# Mutating a minibinder against DNA-deoxyinosine glycosylase

The target was DNA-deoxyinosine glycosylase from Mycoplasmatota.

Target sequence: MERLTHGFPPLVRTHSTILILGSFPSVKSRESAFFYMHPQNKFWRILTDVYGDDFVGADIDAKTALLFKHGLALYDVVEACAIHGSGDASIRNVVPSDLEKIMAGTGIRKIVINGAKAWQLFQKYDAAYLAIAVPLPSTSPANAAMPYDTLLERWKQALSID

Starting binder sequence: SAEELLEEIMEVAEESEDYEDLYEKLRERGYDLGELGEKLKEAADELNDSDAEELYYEFKKFKKENPDFFQ

Predicted structure:
């Protein structure tokens, strides 16, 4: 059985305080070996509007530096999955990410979940962390349900520092 | 192809006010909404793409919540 792996490492530092999780990288993101690289994904625009730094105009190294500047860590719920599923639903022999390992030695005290699919998988595989997790509407261009300003407000509230 | 389908639907979604508007625009472009769910599932399975998975999930949710729309 062939498996598709995530393909690039978590972005995390000891000073990270918020972990942001999606489900698994899009084709465009896997091609770029970086997070949220589909041109229409609103993730980098949202971070720009929340923090005031130009995440959108930044290259990959600069995006990474800006993430760490604001105490953010990035990864996804799925580490690997089957390339050819058996036709059952969206779950295809998922190998979940090791959140204990990712969070070890960090200050992460909040997990933000990007999208409904990521939230479904998180509840299934990472139930131990539910007390610090907040589900959010997807930044994907596939999310037709929410005007940008509403999406931004939801993300801004979740990413706010107390 | 699955990737071409995904990209077209996401471009229409960007121009849409909500999912009802999206599916109406897709119908106007000749999509058979009765078959769209299977096409989205096949695209999600073929591509292992998070955007395709989101489209399929949201289609199922919309269909469950709005059965009369698909009459």
């Amino acid at each position: 059985m062939e498996r598709l792996t995530h393909g690039f490492p978590p972005l995390v530092r000891t000073h990270s305080t918020i972990l942001i999780l999606g489900s698994f990288p899009s084709v465009k993101s896997r091609e770029s070996a970086f997070f949220y690289m589909h041109p229409q994904n609103k993730f980098w625009r949202i971070l720009t509007d929340v923090y005031g730094d130009d995440f959108v105009g930044a290259d990959i190294d600069a995006k990474t530096a800006l993430l760490f500047k604001h105490g953010l860590a990035l990864y996804d719920v799925v580490e690997a999955c089957a390339i050819h599923g058996s036709g059952d639903a969206s779950i295809r022999n998922v190998v979940p990410s090791d959140l204990e390992k990712i969070m070890a030695g960090t200050g992460i005290r909040k997990i933000v979940i990007n999208g409904a699919k990521a939230w479904q998988l998180f509840q299934k595989y990472d139930a131990a962390y539910l007390a610090i997790a907040v589900p959010l509407p997807s930044t994907s261009p596939a999310n037709a349900a929410m005007p940008y300003d509403t999406l931004l407000e939801r993300w801004k509230q979740a990413l706010s520092i107390d | 192809s699955a990737e071409e389908l995904l990209e077209e639907i996401m471009e229409v979604a960007e121009e849409s006010e909500d999912y009802e508007d999206l599916y109406e625009k897709l119908r106007e472009r000749g999509y058979d909404l009765g078959e769209l769910g299977e096409k989205l599932k096949e695209a999600a399975d073929e591509l292992n793409d998070s955007d395709a998975e989101e489209l399929y999930y949201e289609f199922k949710k919309f269909k469950k919540e709005n059965p009369d729309f698909f009459q």

Every structure and effect described here comes from a computed model of the interface, not from measurement.

## M10L and E17S

Binder M10, in helix 1, packed against target H38, P141 and A142, while loop residue E17 grazed target A144. Together, M10L and E17S were predicted to improve binding greatly, and this variant became the parent.

L10 kept methionine's contacts and added a hydrogen bond from its backbone to target Q40, while S17 remained peripheral. Binder E54 gained a hydrogen bond to target S138, and binder E7 lost its salt bridge to target K28. The less flexible leucine may have seated helix 1 better, but neither mutation was tested alone.

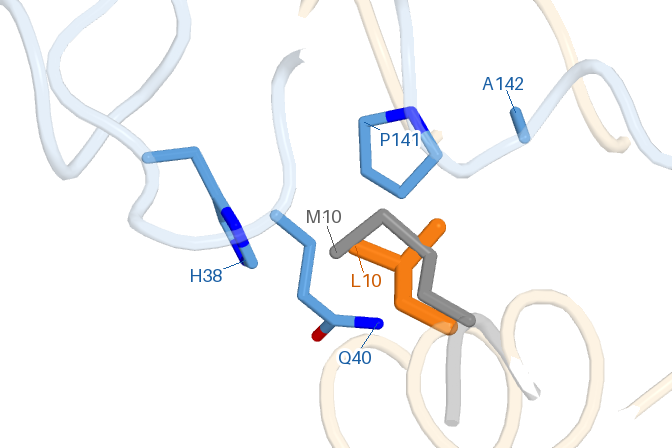
M10L beside target H38, Q40, P141 and A142, with the old side chain gray, the new one orange and target residues blue. Dashes in these pictures mark polar contacts in a single prediction; the discussion ignores those that don't recur across predictions.

## E3A and L22F

Binder E3, in helix 1, lay near the like-charged target E31, and L22, in helix 2, only brushed target A144. The variant with E3A and L22F was a much poorer predicted binder.

A3 made no stable contact, and F22 packed on target A145. Although a few contacts formed elsewhere, binder E7 and L10 stopped packing on target H38, and L10 lost its bond to target Q40. Helix 1 may have shifted out of place.

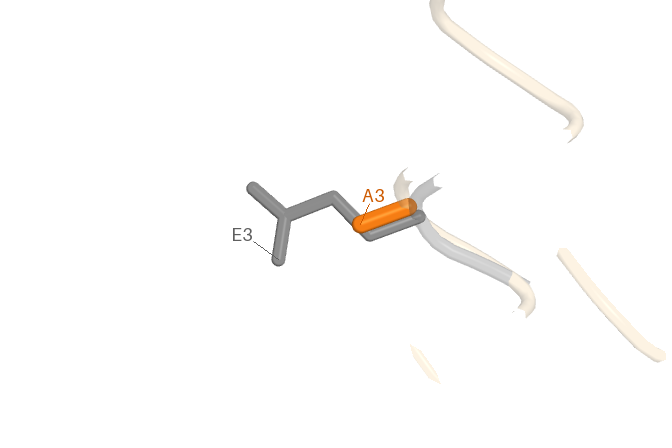
E3A, with the old binder laid onto the new pose and no target residue close enough to draw.

## E7K and E53G

Binder E7 hydrogen-bonded to and packed on target H38, while E53, in helix 4, lightly touched target K117. Combining E7K with E53G was computed to be strongly unfavorable.

No reliable binding pose emerged. Lysine would bring a positive charge near target K28, and glycine tends to weaken a helix, so either could have contributed.

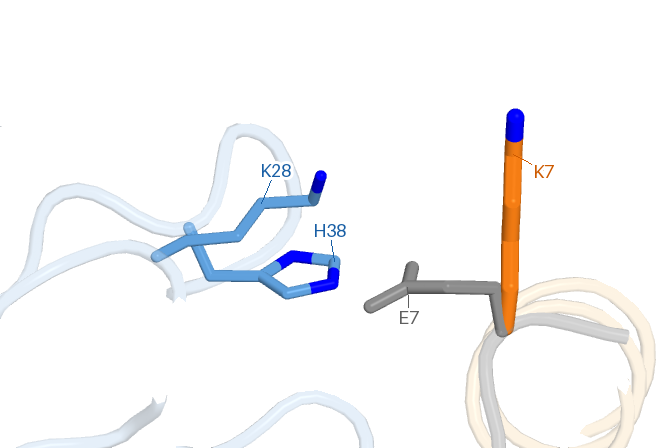
E7K near target K28 and H38, with the variant laid onto the parent's pose.

## N48D and D49Y

In the binder loop before helix 4, N48 packed on target L4 and bonded through its backbone to target R30. Binder D49 packed on target S26 and V27 and hydrogen-bonded to the V27 backbone. N48D with D49Y was predicted to impair binding severely.

The binder's placement became uncertain. Aspartate accepts hydrogen bonds from backbone NH groups well, and a bulky tyrosine probably could not take over that role.

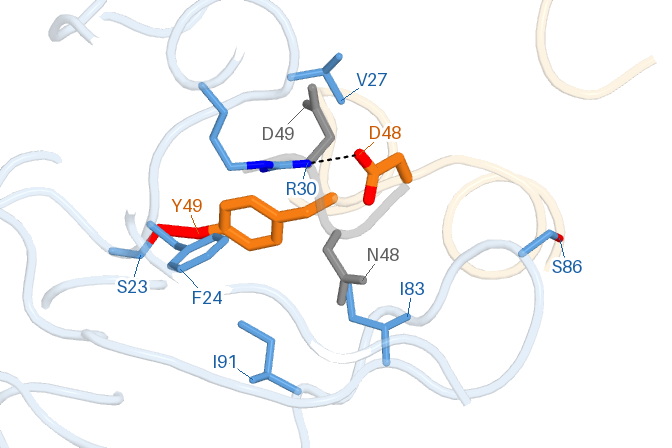
D49Y and N48D among target S23, F24, V27, R30 and I83.

## E3A and D51H

Binder E3 still faced target E31, and D51, in helix 4, hydrogen-bonded to target S140. Pairing E3A with D51H gave a far poorer predicted binder.

The complex had no dependable arrangement. Histidine may have been too large to reproduce the bond to serine, although E3A, now present in two unfavorable variants, could not be cleared.

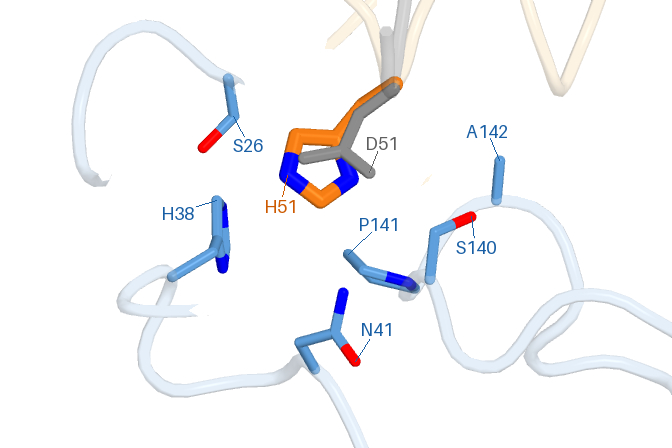
D51H near target S26, H38, S140, P141 and A142.

## L10F and Y19L

Binder L10 rested on target H38, P141 and A142. Y19, in binder helix 2, packed along target N143 to A145 and hydrogen-bonded to the backbone of target A142 and A144. The computed effect of L10F with Y19L was highly unfavorable.

No pose could be trusted. Leucine lacks tyrosine's hydroxyl and flat ring, and phenylalanine may have crowded the space at position 10.

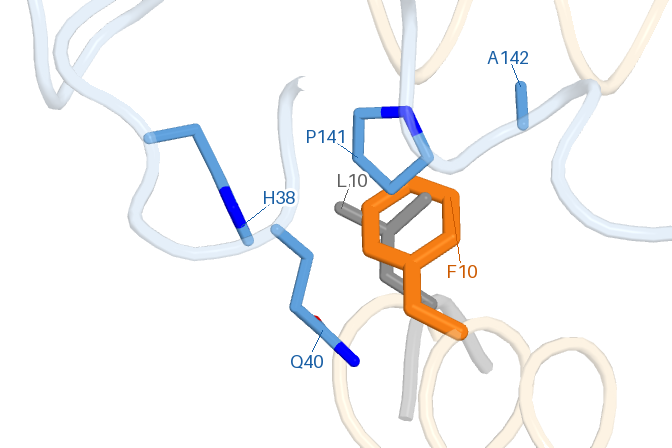
L10F beside target H38, Q40, P141 and A142.

## S50D and E54I

In binder helix 4, S50 hydrogen-bonded to the backbone of target F24 and S26. Binder E54 bonded to target S138 and packed on target A142. S50D and E54I together were predicted to impair binding.

D50 bonded to target S23 instead, while I54 kept only the packing. Giving up the original hydrogen bonds plausibly cost more than the new one repaid.

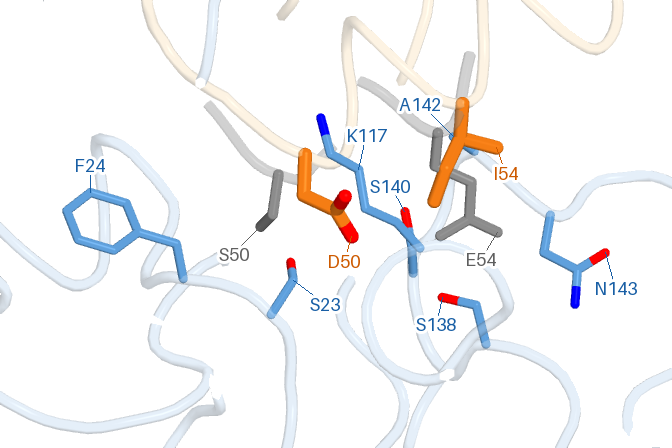
E54I and S50D near target S23, F24, S138 and A142.

## E3R

E3R reversed the charge of the binder glutamate lying near target E31. It was computed to be favorable and was carried into the parent.

R3 formed a salt bridge with target E31, and binder E7 recovered its salt bridge with target K28. Turning repulsion into attraction likely steadied this end of helix 1. Alanine had removed the repulsion but offered nothing in its place.

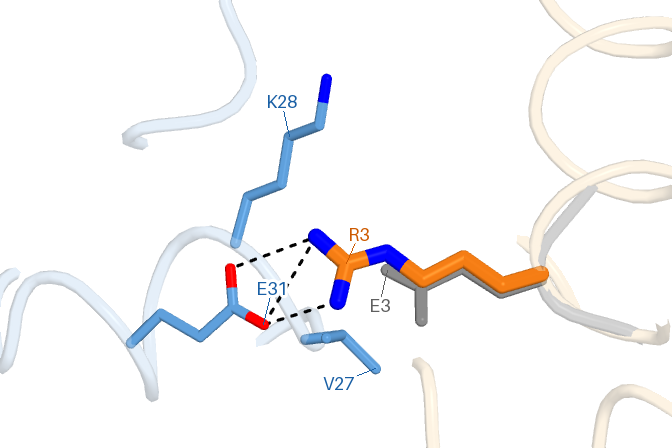
E3R beside target V27, K28 and E31.

## Y57F

Binder Y57, in helix 4, packed on target A116, and Y57F removed its hydroxyl. Predicted binding was essentially unchanged, so the parent was kept.

F57 made the same contact, suggesting that the hydroxyl contributed little.

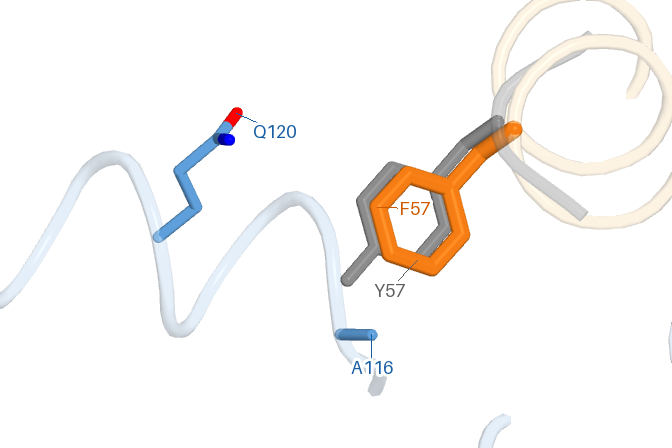
Y57F near target A116 and Q120.

## E7I and E58G

Binder E7 engaged target K28 and H38, whereas E58, in helix 4, had no persistent target contact. With E7I and E58G, the design became a much poorer predicted binder.

It lacked a well-defined pose. Isoleucine can form neither the salt bridge nor the hydrogen bond, but, as with E7K, an accompanying helix glycine clouded the interpretation.

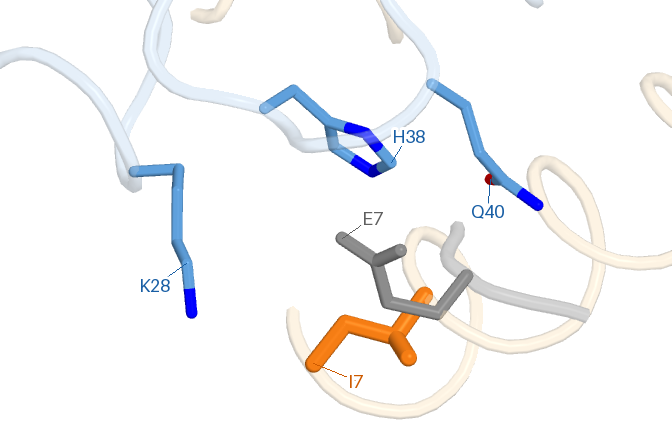
E7I near target K28, H38 and Q40.

## Y19W and S50H

Binder Y19 bonded to the backbone of target A142 and A144, and binder S50 to that of target F24 and S26. Enlarging them through Y19W and S50H was predicted to impair binding sharply.

The model could not place the binder with confidence. Both positions had relied on a hydroxyl close to the target's main chain, a geometry the larger replacements probably could not match.

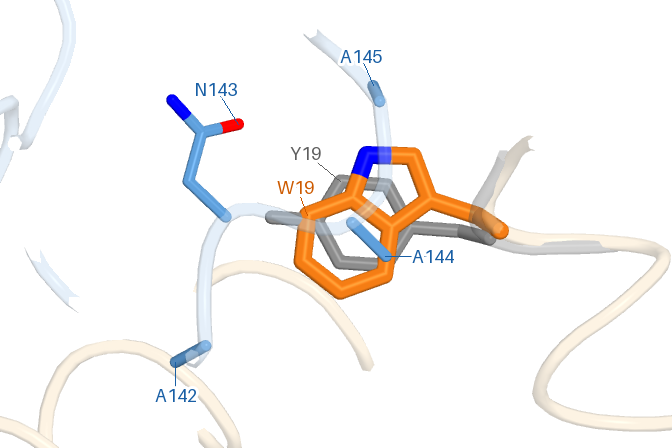
Y19W beside target A142, N143, A144 and A145.

## A13D and L55F

Binder A13, in helix 1, skimmed target P141 and A144, while L55, in helix 4, packed on target A142. A13D plus L55F was computed to be very unfavorable.

No convincing complex formed. This small, mostly nonpolar patch may have had no room for an added charge or a larger ring.

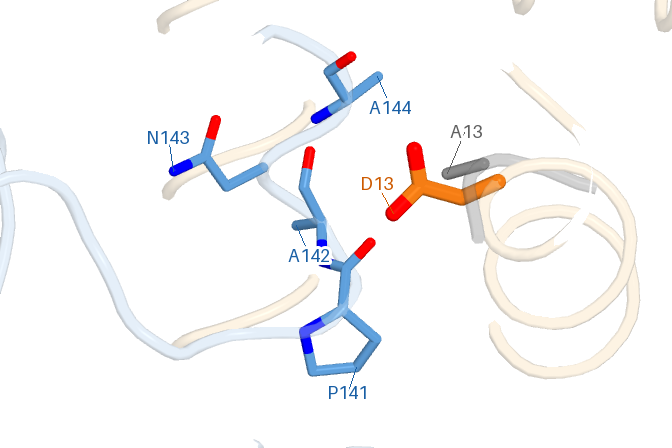
A13D near target P141 to A144, with the variant laid onto the parent's pose.

## D51P and E53Q

In the current parent, binder D51 hydrogen-bonded to target S140, and binder E53 to target S90. Predicted binding was greatly impaired by D51P with E53Q.

The pose was unresolved. Proline cannot make aspartate's side-chain bond and might have distorted helix 4, while glutamine removed a negative charge near target K117.

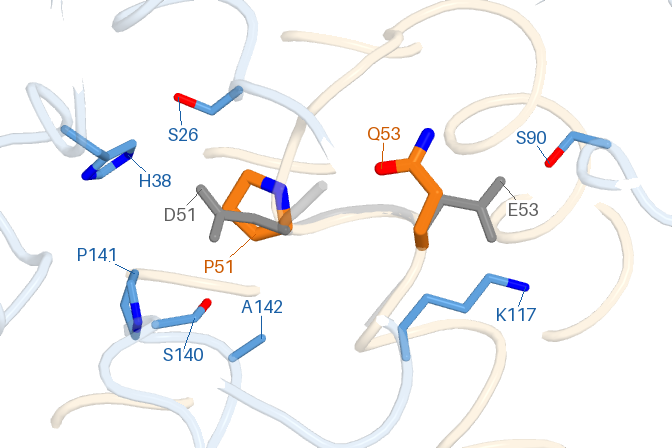
D51P and E53Q near target S90, K117 and S140, with the variant laid onto the parent's pose.

## E53D

E53D shortened the binder side chain that bonded to target S90 while keeping its charge. The variant was a poorer predicted binder.

D53 had no lasting target contact, and binder E54 lost its bond to target S138. In this parent, aspartate apparently fell short of its partner.

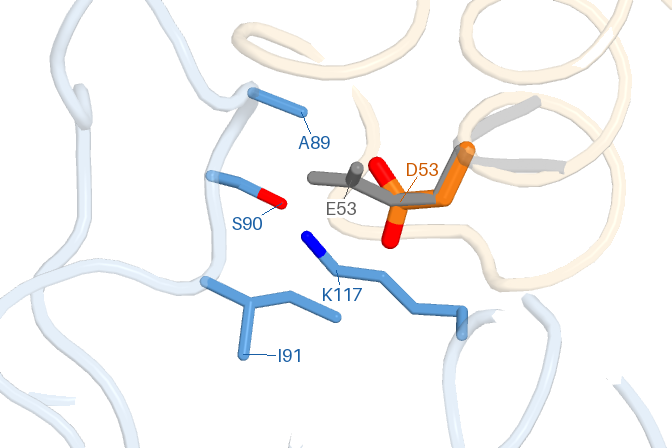
E53D near target A89, S90, I91 and K117.

## S17M and L47Y

Binder S17 sat at the fringe of target A144. L47, in binder helix 3, packed on target V27 and bonded through its backbone to target R30. S17M with L47Y was computed to be strongly unfavorable.

No credible pose remained to explain the result. Crowding by tyrosine near target V27 was one possibility.

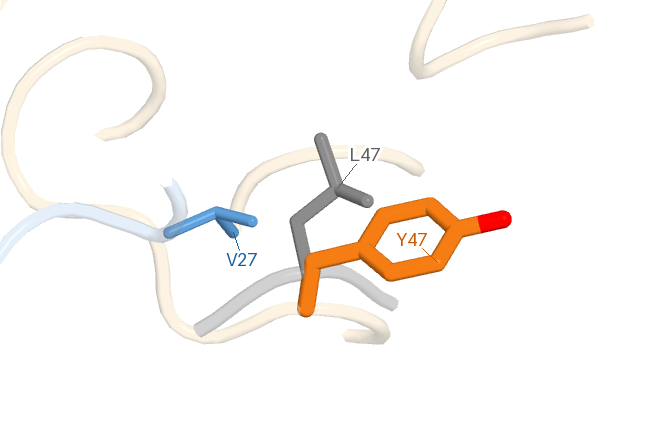
L47Y beside target V27.

## N48G and Y57F

Binder N48 packed on target L4 and C81 and bonded through its backbone to target R30, while binder Y57 lay on target A116. N48G with Y57F was predicted to improve binding, and both entered the parent.

G48 retained only the backbone bond, and F57 still packed on target A116. Binder E53 gained packing on target K117, and binder Y56 bonded to the backbone of target D88. Because Y57F alone had been neutral in the same parent, N48G was the likely driver, perhaps letting the loop turn more easily.

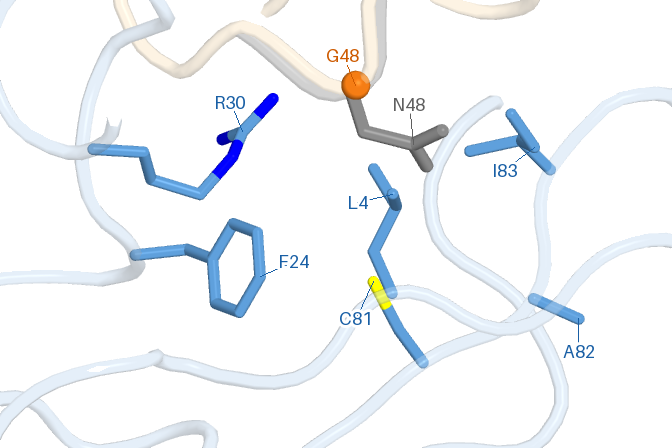
N48G among target L4, F24, R30, C81 and I83.

## L33I and E53D

Binder L33, in helix 3, made no steady contact with the target. Binder E53 now bonded to target S90, packed on target I91 and K117, and formed a salt bridge with K117. L33I with E53D yielded a better predicted binder, which became the parent.

I33 stayed out of contact. D53 kept the hydrogen bond and salt bridge and packed on target S90 and I91. Binder D45 gained a main-chain bond with target H84, and binder S50 and F57 gained packing on target F24 and K117, respectively. Binder L47 lost its packing on target V27.

E53D had been unfavorable in the earlier parent, so its effect seemed to depend on context. The intervening mutations or L33I may have brought helix 4 within aspartate's reach of the target.

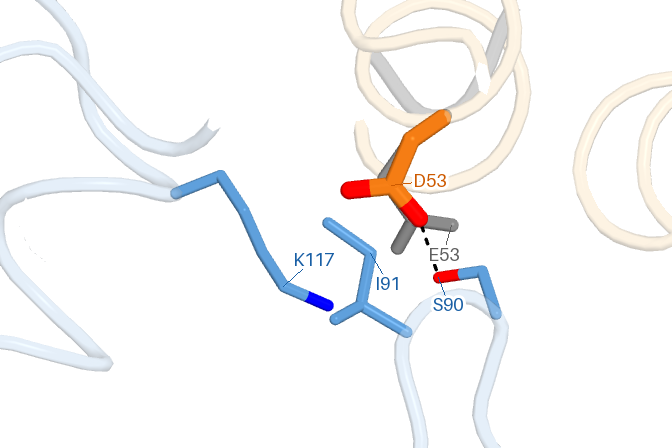
E53D beside target S90, I91 and K117.

## G48I and D53E

Binder G48 bonded through its backbone to target R30, and binder D53 engaged target S90, I91 and K117. G48I with D53E was predicted to impair binding heavily.

The binder had no secure placement. Glutamate had worked at position 53 before, so the branched isoleucine straining the loop was the likelier cause, though it was not isolated.

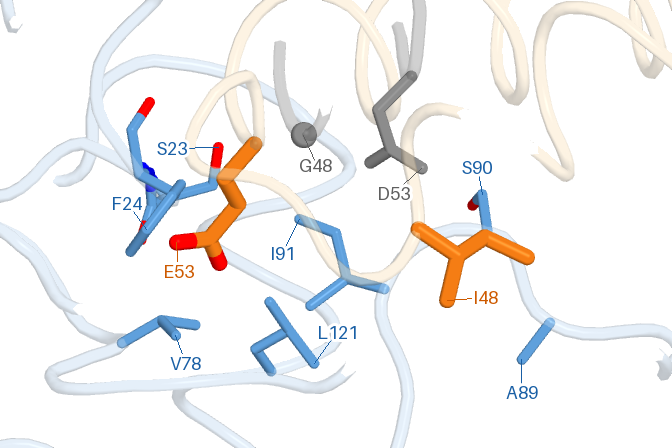
G48I and D53E near target S23, F24, S90 and I91, with the variant laid onto the parent's pose.

## D45I and D49F

Binder D45, in helix 3, packed on target I83 and H84, bonded to the backbone of target H84 and G85, and formed a salt bridge with target R92. Binder D49 still bonded to the backbone of target V27. The pair D45I and D49F was computed to be highly unfavorable.

No confident model of the complex resulted. Neither hydrophobic side chain could replace the polar interactions of the aspartates.

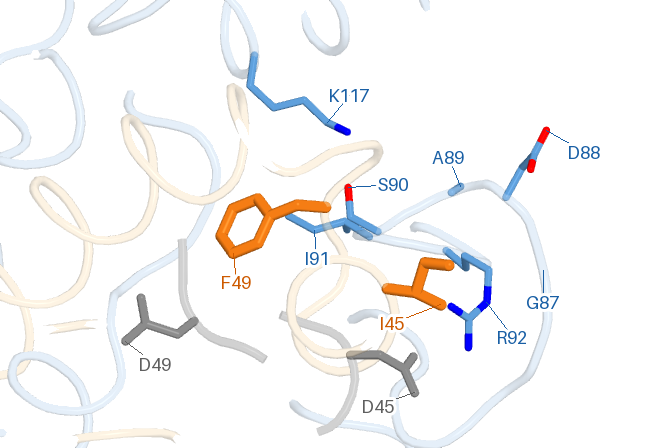
D45I and D49F with target G87 to R92 and K117, the variant laid onto the parent's pose.

## The final design

The best design carried E3R, M10L, E17S, L33I, N48G, E53D and Y57F. It was a far better predicted binder than the starting design, with a confidently modelled interface.

Final binder sequence: SARELLEEILEVAEESSDYEDLYEKLRERGYDIGELGEKLKEAADELGDSDADELYFEFKKFKKENPDFFQ

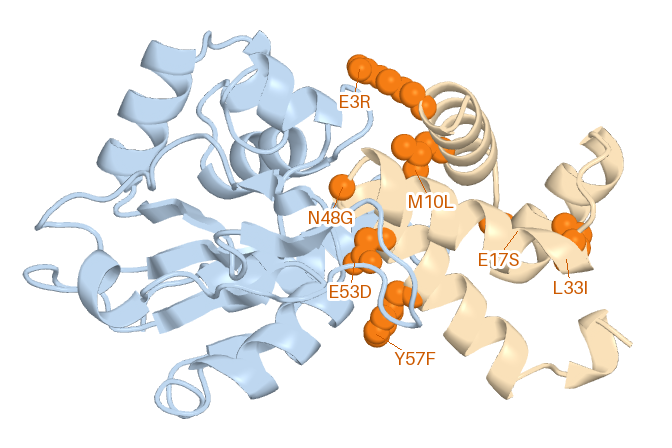
The final complex, with the target pale blue, the binder pale orange and side chains that differ from the start as orange spheres.

## What this target wants from a binder

The predictions favor complementary charges: binder R3 opposite target E31, and acidic binder residues at 7, 45 and 53 opposite target K28, R92 and K117. The preferred length at 53 depended on the surrounding design.

They also favor polar side chains fitted closely to the target's loops. Binder Y19, D49 and S50 bonded to the target backbone, while binder D51 and E54 reached target S140 and S138. Leucines at binder positions 10 and 55 suited the patch around target A142, glycine suited the loop at 48, and either tyrosine or phenylalanine served at 57.

The predictions argue against crowding these sites with larger rings, exchanging hydrogen-bonding groups for hydrophobic ones, or putting glycine or proline into helix 4. Those warnings came from paired mutations, so they are less certain for any single position.